The target surface covered by the binder is largely nonpolar, assembled from helices, strands and loops, with polar and charged side chains scattered among them. It belongs to a DUF7831 domain-containing protein, and the binder is a helical miniprotein of 64 residues. All structures and binding effects here are computed predictions, not experimental findings.

Target sequence: MPIIHQFDITRDDLHKNRGVLYVFGDNLTNNGLGGQAKEMRGEPNAVGIPTKKRPSMEEGSFFSDADFDAVVPLMSARFDRLIRHLEKGGIVVIPAAGLGTQRAELAKRAPKINAFLTDQLIRLFDRFPARIS

Starting binder: MEELLIYIIFKFGDSIQSVYILIHFIKNEPDLSPEEYDRIRDAIIKIVEKNFSEEERKKVIKRL

Predicted starting complex, target first:
Amino acid sequence: MPIIHQFDITRDDLHKNRGVLYVFGDNLTNNGLGGQAKEMRGEPNAVGIPTKKRPSMEEGSFFSDADFDAVVPLMSARFDRLIRHLEKGGIVVIPAAGLGTQRAELAKRAPKINAFLTDQLIRLFDRFPARIS
Amino acid sequence: MEELLIYIIFKFGDSIQSVYILIHFIKNEPDLSPEEYDRIRDAIIKIVEKNFSEEERKKVIKRL
Repeated sequence: MPIIHQFDITRDDLHKNRGVLYVFGDNLTNNGLGGQAKEMRGEPNAVGIPTKKRPSMEEGSFFSDADFDAVVPLMSARFDRLIRHLEKGGIVVIPAAGLGTQRAELAKRAPKINAFLTDQLIRLFDRFPARIS
Repeated sequence: MEELLIYIIFKFGDSIQSVYILIHFIKNEPDLSPEEYDRIRDAIIKIVEKNFSEEERKKVIKRL
């Protein structure tokens, strides 16, 4: 069962399941322990999808659709890693809350970027089955 | 199971990503009865009609 939607991801989960890739909403600086990154950043099997510019909640830390052209190739590269892992029979864990849906406010602040990210998720879902955890 | 999924719809139903995550799950969950699936499907349709455009609703319905 290659995709798992999981509510409570802990750092211990990542330690115990080194062959599993865990996805989280990240920022372009790759710093901070807010939100989903709290349990995942720094682990070799954690895969960050950029959904914010910086870890802070200041106005300049959020994406807008002006960032679309810069963000698309970054998101695409991270999804390519997930696809390769799934094609080899690996397991990918995606937070059940989604990516960029909480602290990043992606749908509100960058609707085109959010639509692109949603389409990337749909393409995974069309190819790989799921379980919830 | 059904109670958890209804909770998810209420909590996250204003996020189109969460709608697609839930669809992905319910289409793959062998422990949902057809009756549970239908109730969850109807709840998803209602929240999507409330929160999103007709074009997004059509895309969601296509996948249910």

On the target, a helical face carries Asn114, Leu117, Thr118, Leu121, Ile122, Phe125 and Asp126. The stretch from Ala96 to Gln102 lies nearby, and the site is completed by Ile3, His5 and Phe7 near the amino terminus and Phe128 to Ile132 near the carboxyl terminus. The binder lays its second helix across this surface, with its first helix alongside. Each trial mutates the incumbent, the best binder so far, which at first is the starting design.

Trial 1 makes Ile16→Thr and Gln17→Thr in the second helix. Versus the incumbent, the pair is predicted to bind worse. Binder Thr16 hydrogen-bonds to target Asn114 and Thr118, which isoleucine only grazed. Binder Thr17 keeps glutamine's bond to the target's Leu99 backbone and meets Leu117, but loses Asn114 and Thr101. New hydrogen bonds need not pay, since polar groups must shed water to form them, though neither mutation can be blamed separately.

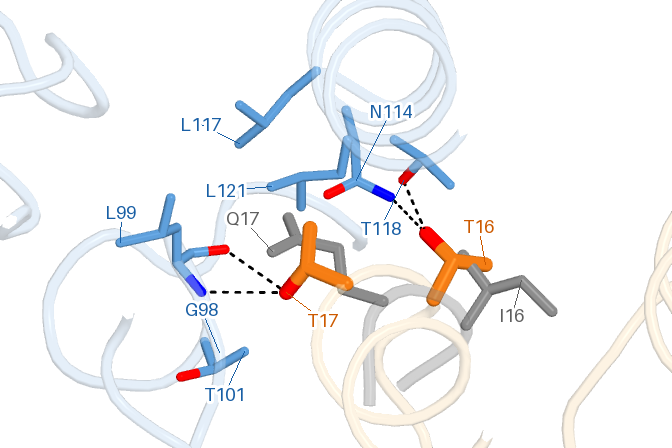
Gln17→Thr and Ile16→Thr near target Leu99, Asn114 and Thr118, with old side chains gray, new ones orange and target residues blue. Each close-up shows one of several predicted models, with close polar atoms joined by dashes; the text goes by what most predictions agree on, which may be fewer bonds.

Trial 2 makes Ile21→Lys, midway along the same helix. In this binder, it reduces predicted binding. The isoleucine rests against target His5 and Phe125, whereas the lysine variant cannot be placed with confidence. A likely reason is the cost of burying a charge among these rings.

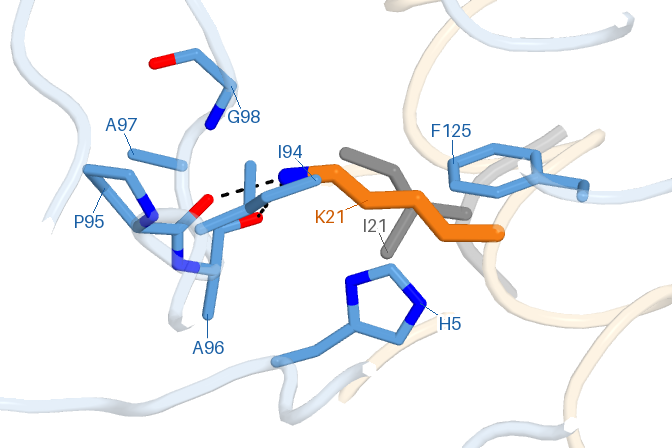
Ile21→Lys beside target His5 and Phe125.

Trial 3 combines Tyr20→Phe with Arg63→Leu in the fourth helix. With the incumbent as the baseline, they lower predicted affinity. Binder Phe20 retains target Thr118 and Ile122 but loses Phe125, and leucine cannot form arginine's salt bridge to target Asp126. Binder Gln17 also releases target Asn114. The broken charge pair is a plausible cause, but it is not isolated.

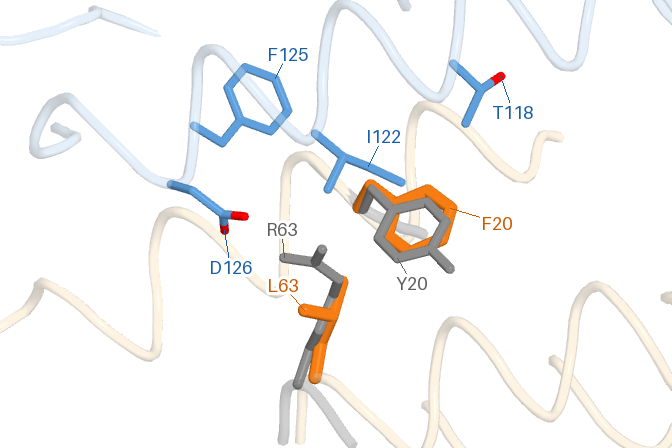
Tyr20→Phe and Arg63→Leu against target Thr118, Ile122, Phe125 and Asp126.

Trial 4 makes Leu4→Lys, Val19→Ile, Ile47→Val and Glu56→Asn, one in each helix. Versus the incumbent, this variant is expected to bind worse. Binder Lys4 lies against target Phe7, which leucine hardly reached, and the other positions make no lasting target contact before or after. The contacts do not explain the loss.

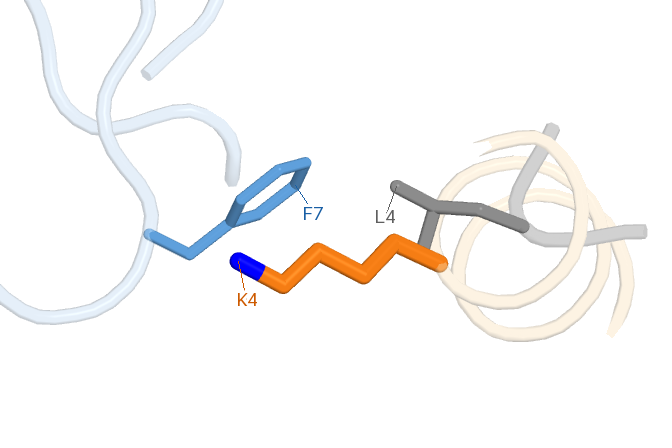
Leu4→Lys next to target Phe7.

Trial 5 makes Phe12→Tyr in the first helix. In this binder, it leaves predicted binding about the same. Phenylalanine sits on target Ala97, while tyrosine only brushes target Phe7, so the Ala97 contact seems to contribute little here.

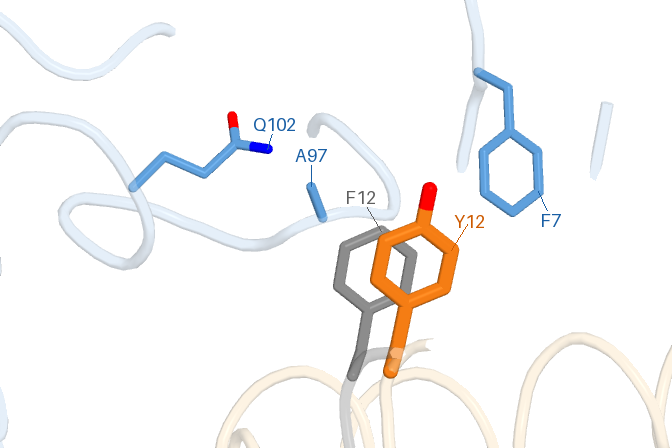
Phe12→Tyr near target Phe7, Ala97 and Gln102.

Trial 6 pairs Phe12→Tyr with Gln17→Ile. With the incumbent as the baseline, predicted affinity stays roughly level. Binder Tyr12 now contacts both Phe7 and Ala97 of the target. Binder Ile17 gives up glutamine's hydrogen bonds and nestles against target Leu117, Thr118 and Leu121. Nonpolar packing apparently makes up for the polar contacts.

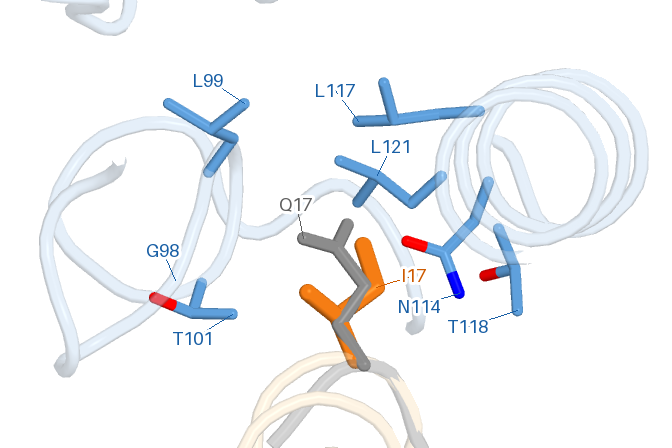
Gln17→Ile facing target Leu117, Thr118 and Leu121.

Trial 7 makes Asn28→Gly and Glu29→Asp in the loop after the second helix. Versus the incumbent, the pair is modelled to bind about equally well. Glycine surrenders asparagine's packing on target Pro129 and Ala130, while binder Asp29 picks up target Ile132 and binder His24 gains a bond to the target's Ala130 backbone. Gains and losses may simply cancel.

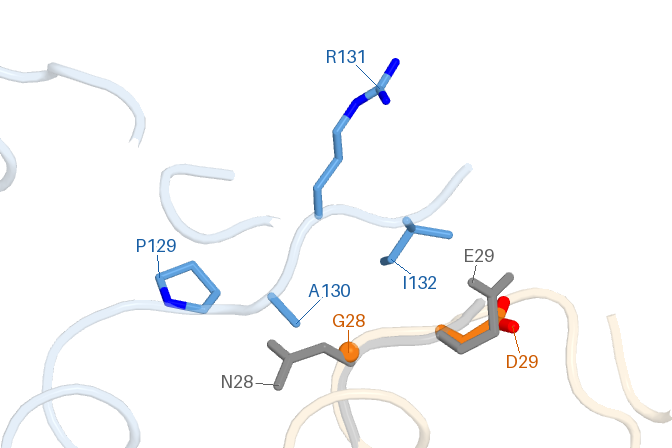
Asn28→Gly and Glu29→Asp along target Pro129 to Ile132.

Trial 8 makes Ile8→Val in the first helix, with Ile21→Thr, His24→Asp and Phe25→Met in the second. In this binder, they sharply reduce predicted binding, and no reliable pose emerges. In the incumbent, binder His24 fits among target Ile3, Phe125 and Ala130 while hydrogen-bonding to His5 and the Phe128 backbone. Aspartate would replace that ring with a charge just as position 21 becomes smaller and more polar. Either could be costly, but the mutations cannot be separated.

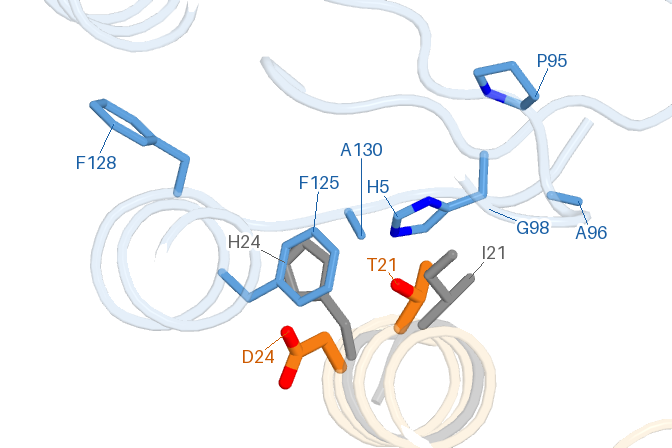
His24→Asp and Ile21→Thr, laid onto the incumbent's pose, near target His5, Phe125, Phe128 and Ala130.

Trial 9 combines Leu4→Lys, Phe12→Tyr, Ser15→Asp and Phe25→Met. With the incumbent as the baseline, they raise predicted affinity. Binder Lys4 lies on target Phe7, and the hydroxyl-bearing Tyr12 hydrogen-bonds to target Gln102. In the loop before the second helix, serine barely reached target Thr101, but binder Asp15 bonds to target Asn114. The flexible binder Met25 leaves target Arg131, keeps Ile132 and reaches His5 and Ala96, while binder Met1 and Leu5 also settle on target Ile132. The gain belongs to the set, and all four mutations enter the new incumbent.

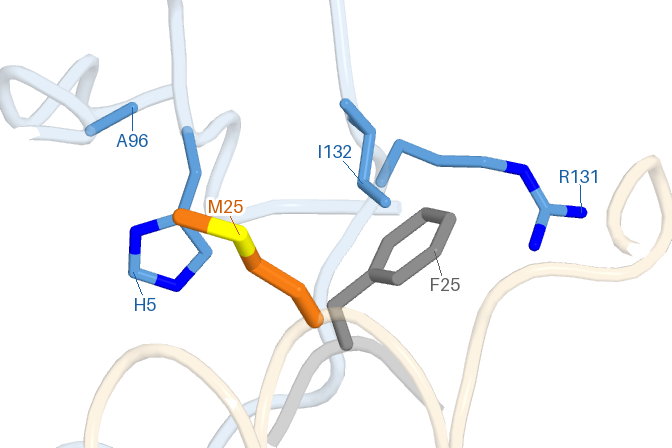
Phe25→Met among target His5, Ala96, Arg131 and Ile132.

Trial 10 makes Lys11→Glu in the first helix. Versus the incumbent, it is predicted to bind better. Neither side chain touches the target steadily, and the only addition is packing between binder Gln17 and target Leu99. The charge reversal might act through longer-range electrostatics or helix stability, but the contacts do not settle this. Glu11 is carried forward.

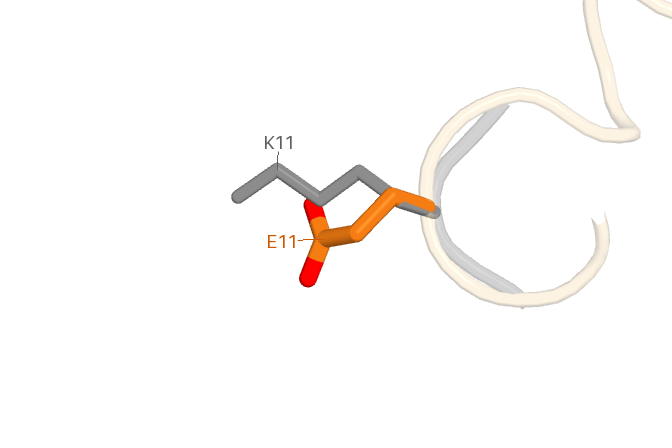
Lys11→Glu, with no target residue close enough to be drawn.

Trial 11 makes Ile8→Met and Ile16→Val. In this binder, they greatly reduce predicted binding. Binder Met8 loses isoleucine's hold on target Phe7 and only skims Ala96, while the shorter Val16 loses a faint contact with target Thr118. Binder Asp15 also parts from target Ala107 and Asn114. Nonpolar character alone is apparently insufficient, and shape at one or both positions may matter.

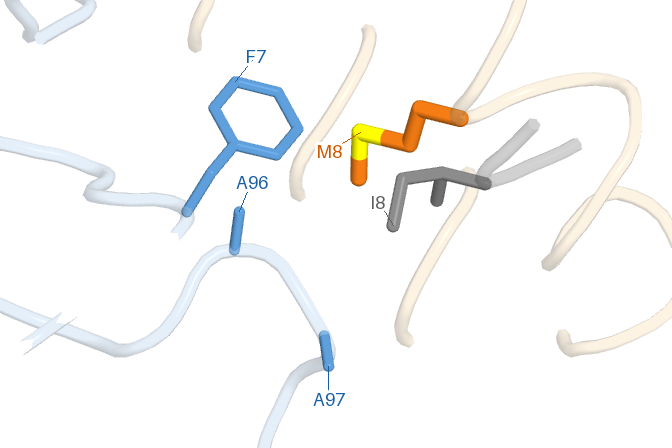
Ile8→Met near target Phe7, Ala96 and Ala97.

Trial 12 makes Asp15→Ile and His24→Leu. With the incumbent as the baseline, predicted affinity falls steeply, and the variant's placement is uncertain. Isoleucine cannot supply aspartate's hydrogen bond to target Asn114. Leucine offers bulk but cannot reproduce histidine's bonds to target His5 and the Phe128 backbone. Losing polar anchors at both ends of the second helix could explain the drop.

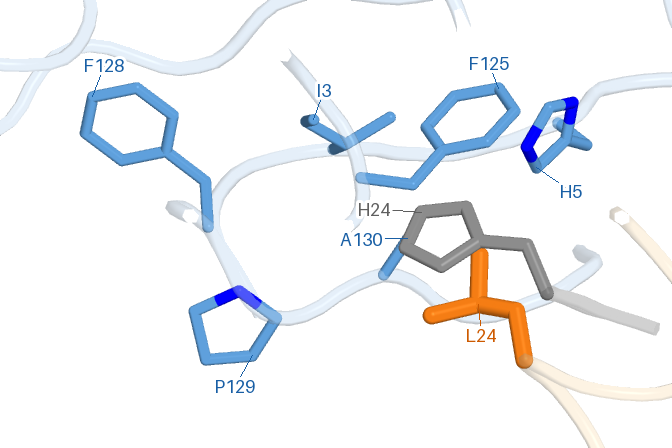
His24→Leu among target Ile3, His5, Phe125, Phe128 and Ala130.

Trial 13 makes Lys4→Phe, Asp15→His, Tyr20→Val and Ile21→Thr. Versus the incumbent, this variant is expected to bind far worse. Binder Phe4 keeps target Phe7, but binder His15 exchanges the bond to target Asn114 for packing on Thr101. Binder Val20 moves from target Thr118 toward Phe125, which binder Thr21 no longer reaches, and binder Tyr12 loses target Gln102. Smaller central side chains and lost hydrogen bonds may both contribute.

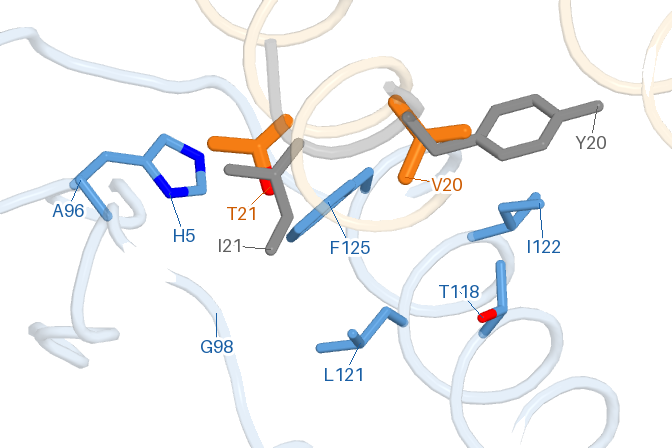
Ile21→Thr and Tyr20→Val near target His5, Thr118, Ile122 and Phe125.

Trial 14 makes Lys4→Tyr, Leu5→Phe, Asp15→Glu and Pro30→Met. In this binder, they reduce predicted binding. Binder Tyr4 scarcely meets target Phe7, Phe5 retains target Ile132, and Met30 loses proline's contact with target Arg131. Binder Glu15 rests on target Thr101 without the Asn114 bond, and binder Tyr12 again leaves target Gln102. Glutamate preserves the charge, so length may matter at position 15, although the other mutations cloud that reading.

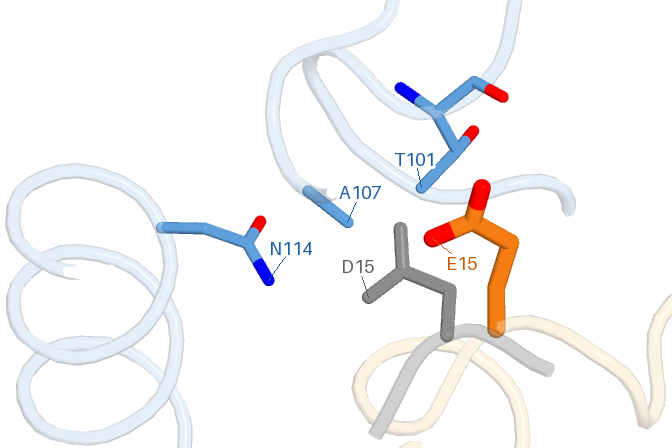
Asp15→Glu near target Thr101, Ala107 and Asn114.

Trial 15 makes Ile21→Pro and, in the loop after the second helix, Asp31→Thr. With the incumbent as the baseline, they lower predicted affinity. Binder Pro21 keeps target Phe125 but loses His5, and Thr31 drops a marginal contact with target Arg131. Proline is the likelier cause, since it is smaller than isoleucine and lacks the backbone hydrogen that a helix needs.

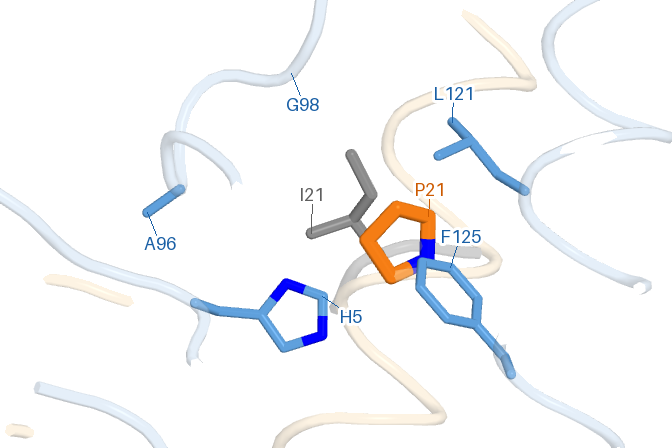
Ile21→Pro beside target His5, Leu121 and Phe125.

Trial 16 makes Ile8→Leu and Gln17→Ile. Versus the incumbent, the pair is predicted to bind better. Binder Leu8 keeps target Phe7 and adds Ala96 and Ala97. Binder Ile17 trades glutamine's hydrogen bonds for packing across target Thr101, Leu117, Thr118 and Leu121. The nearby polar contacts rearrange: binder Tyr12 and Asp15 lose their earlier bonds, but the Glu11 backbone and Asp14 now bond to target Gln102, and Asp15 to target Thr101. Gln17→Ile was part of a neutral pair in trial 6, so the gain may depend on Leu8 or on the changed background. Both mutations join the incumbent.

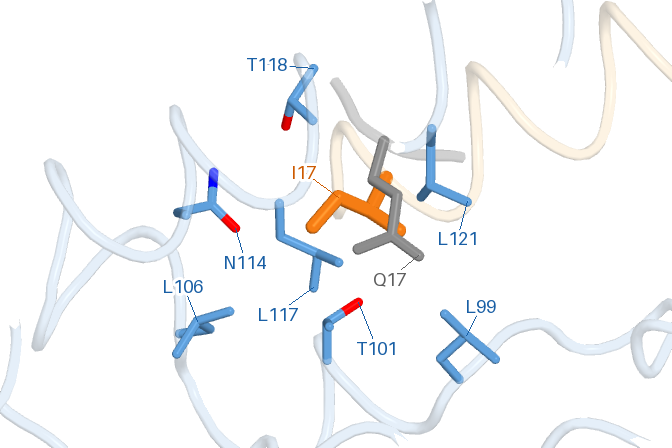
Gln17→Ile against target Thr101, Leu117, Thr118 and Leu121.

Trial 17 makes Tyr20→Ile. In this binder, it does not appreciably alter predicted binding. Isoleucine keeps target Ile122 and exchanges Thr118 for Phe125. Binder Ile16 takes over target Thr118, and binder Lys59 forms a salt bridge with target Asp119. An aromatic ring seems dispensable here, and the incumbent keeps Tyr20.

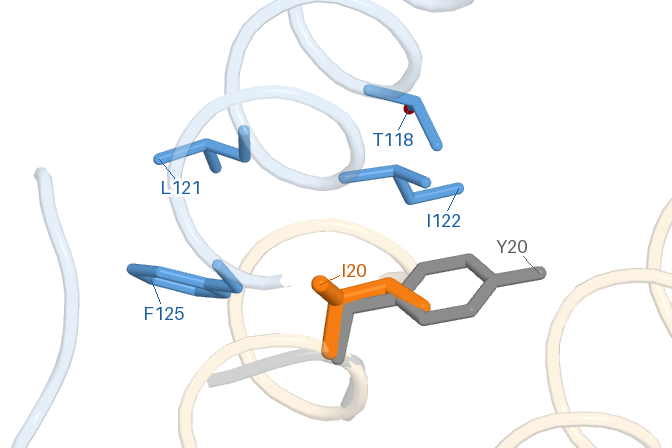
Tyr20→Ile over target Thr118, Ile122 and Phe125.

Trial 18 makes Lys50→Glu in the third helix. With the incumbent as the baseline, predicted affinity is essentially unchanged. Neither residue has a persistent target contact. The same substitution helped at position 11, so added negative charge does not appear to be a general benefit.

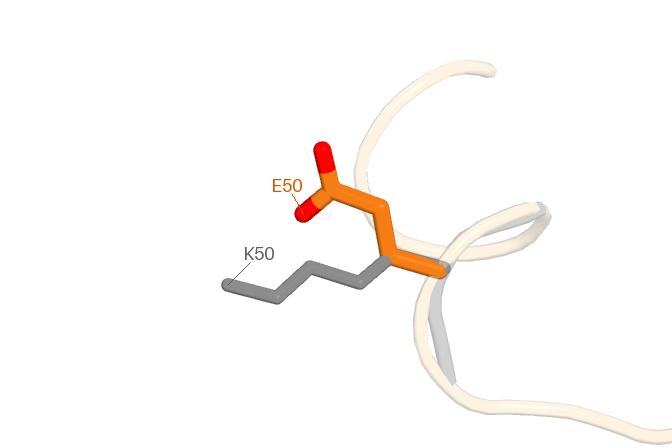
Lys50→Glu, with no target residue near enough to appear.

Trial 19 makes Asp15→Lys, Ile17→Gln, His24→Ala and Glu29→Thr. Versus the incumbent, this variant is modelled to bind far worse. Binder Lys15 touches target Thr101 without aspartate's hydrogen bonds, and Gln17 regains the target's Leu99 backbone but loses Leu117. Of histidine's partners, binder Ala24 keeps only target Phe125, and Thr29 lets go of target Ile132. The pose shifts, and binder Glu11 and Asp14 lose their bonds to target Gln102. Anchors at both ends of the second helix disappear together, so no single mutation takes the blame.

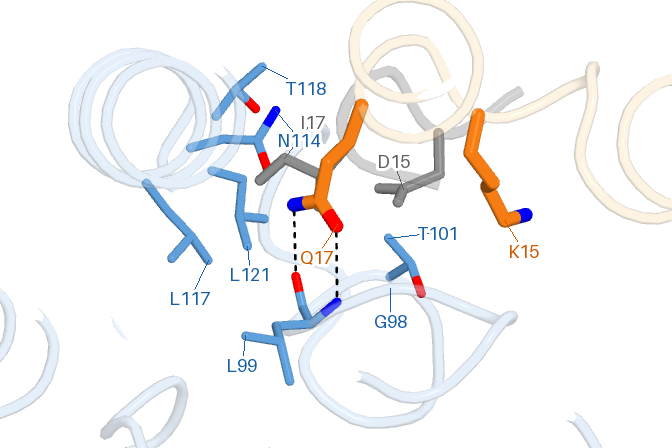
Ile17→Gln and Asp15→Lys near target Leu99, Thr101, Asn114 and Leu117.

The best design overall is the one from trial 16, carrying Leu4→Lys, Ile8→Leu, Lys11→Glu, Phe12→Tyr, Ser15→Asp, Gln17→Ile and Phe25→Met. It is predicted to bind far better than the starting design, with a confidently modelled interface.

Final binder: MEEKLIYLIFEYGDDIISVYILIHMIKNEPDLSPEEYDRIRDAIIKIVEKNFSEEERKKVIKRL

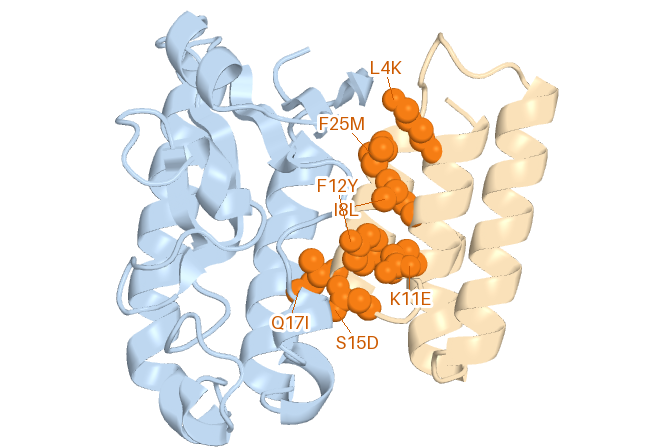
The whole final complex, with the target pale blue, the binder pale orange and side chains that differ from the start as orange spheres.

For this target, the predictions favor a helix with a nonpolar center and polar anchors at each end. At the center, they favor binder Ile17 against target Leu117 and Leu121, and Ile21 against target Phe125. Position 20 accepts either tyrosine or isoleucine over target Ile122. At one end, binder His24 combines ring packing with hydrogen bonds to target His5 and the Phe128 backbone. At the other, binder Asp14 and Asp15 engage target Thr101 and Gln102. Every variant replacing His24 or Asp15 fares worse in the predictions, though each carries other mutations too.

Around this core, the favored design uses Leu8 and Met25 to cover target Phe7 and Ala96, Tyr12 to rest on target Ala97 and Gln102, and Arg63 to pair with target Asp126. Glu11 is favored for reasons that remain unclear. The predictions argue against a charge at position 21 and, less directly, against threonine or proline there, against methionine at 8 together with valine at 16, and against stripping the polar anchors of their hydrogen bonds.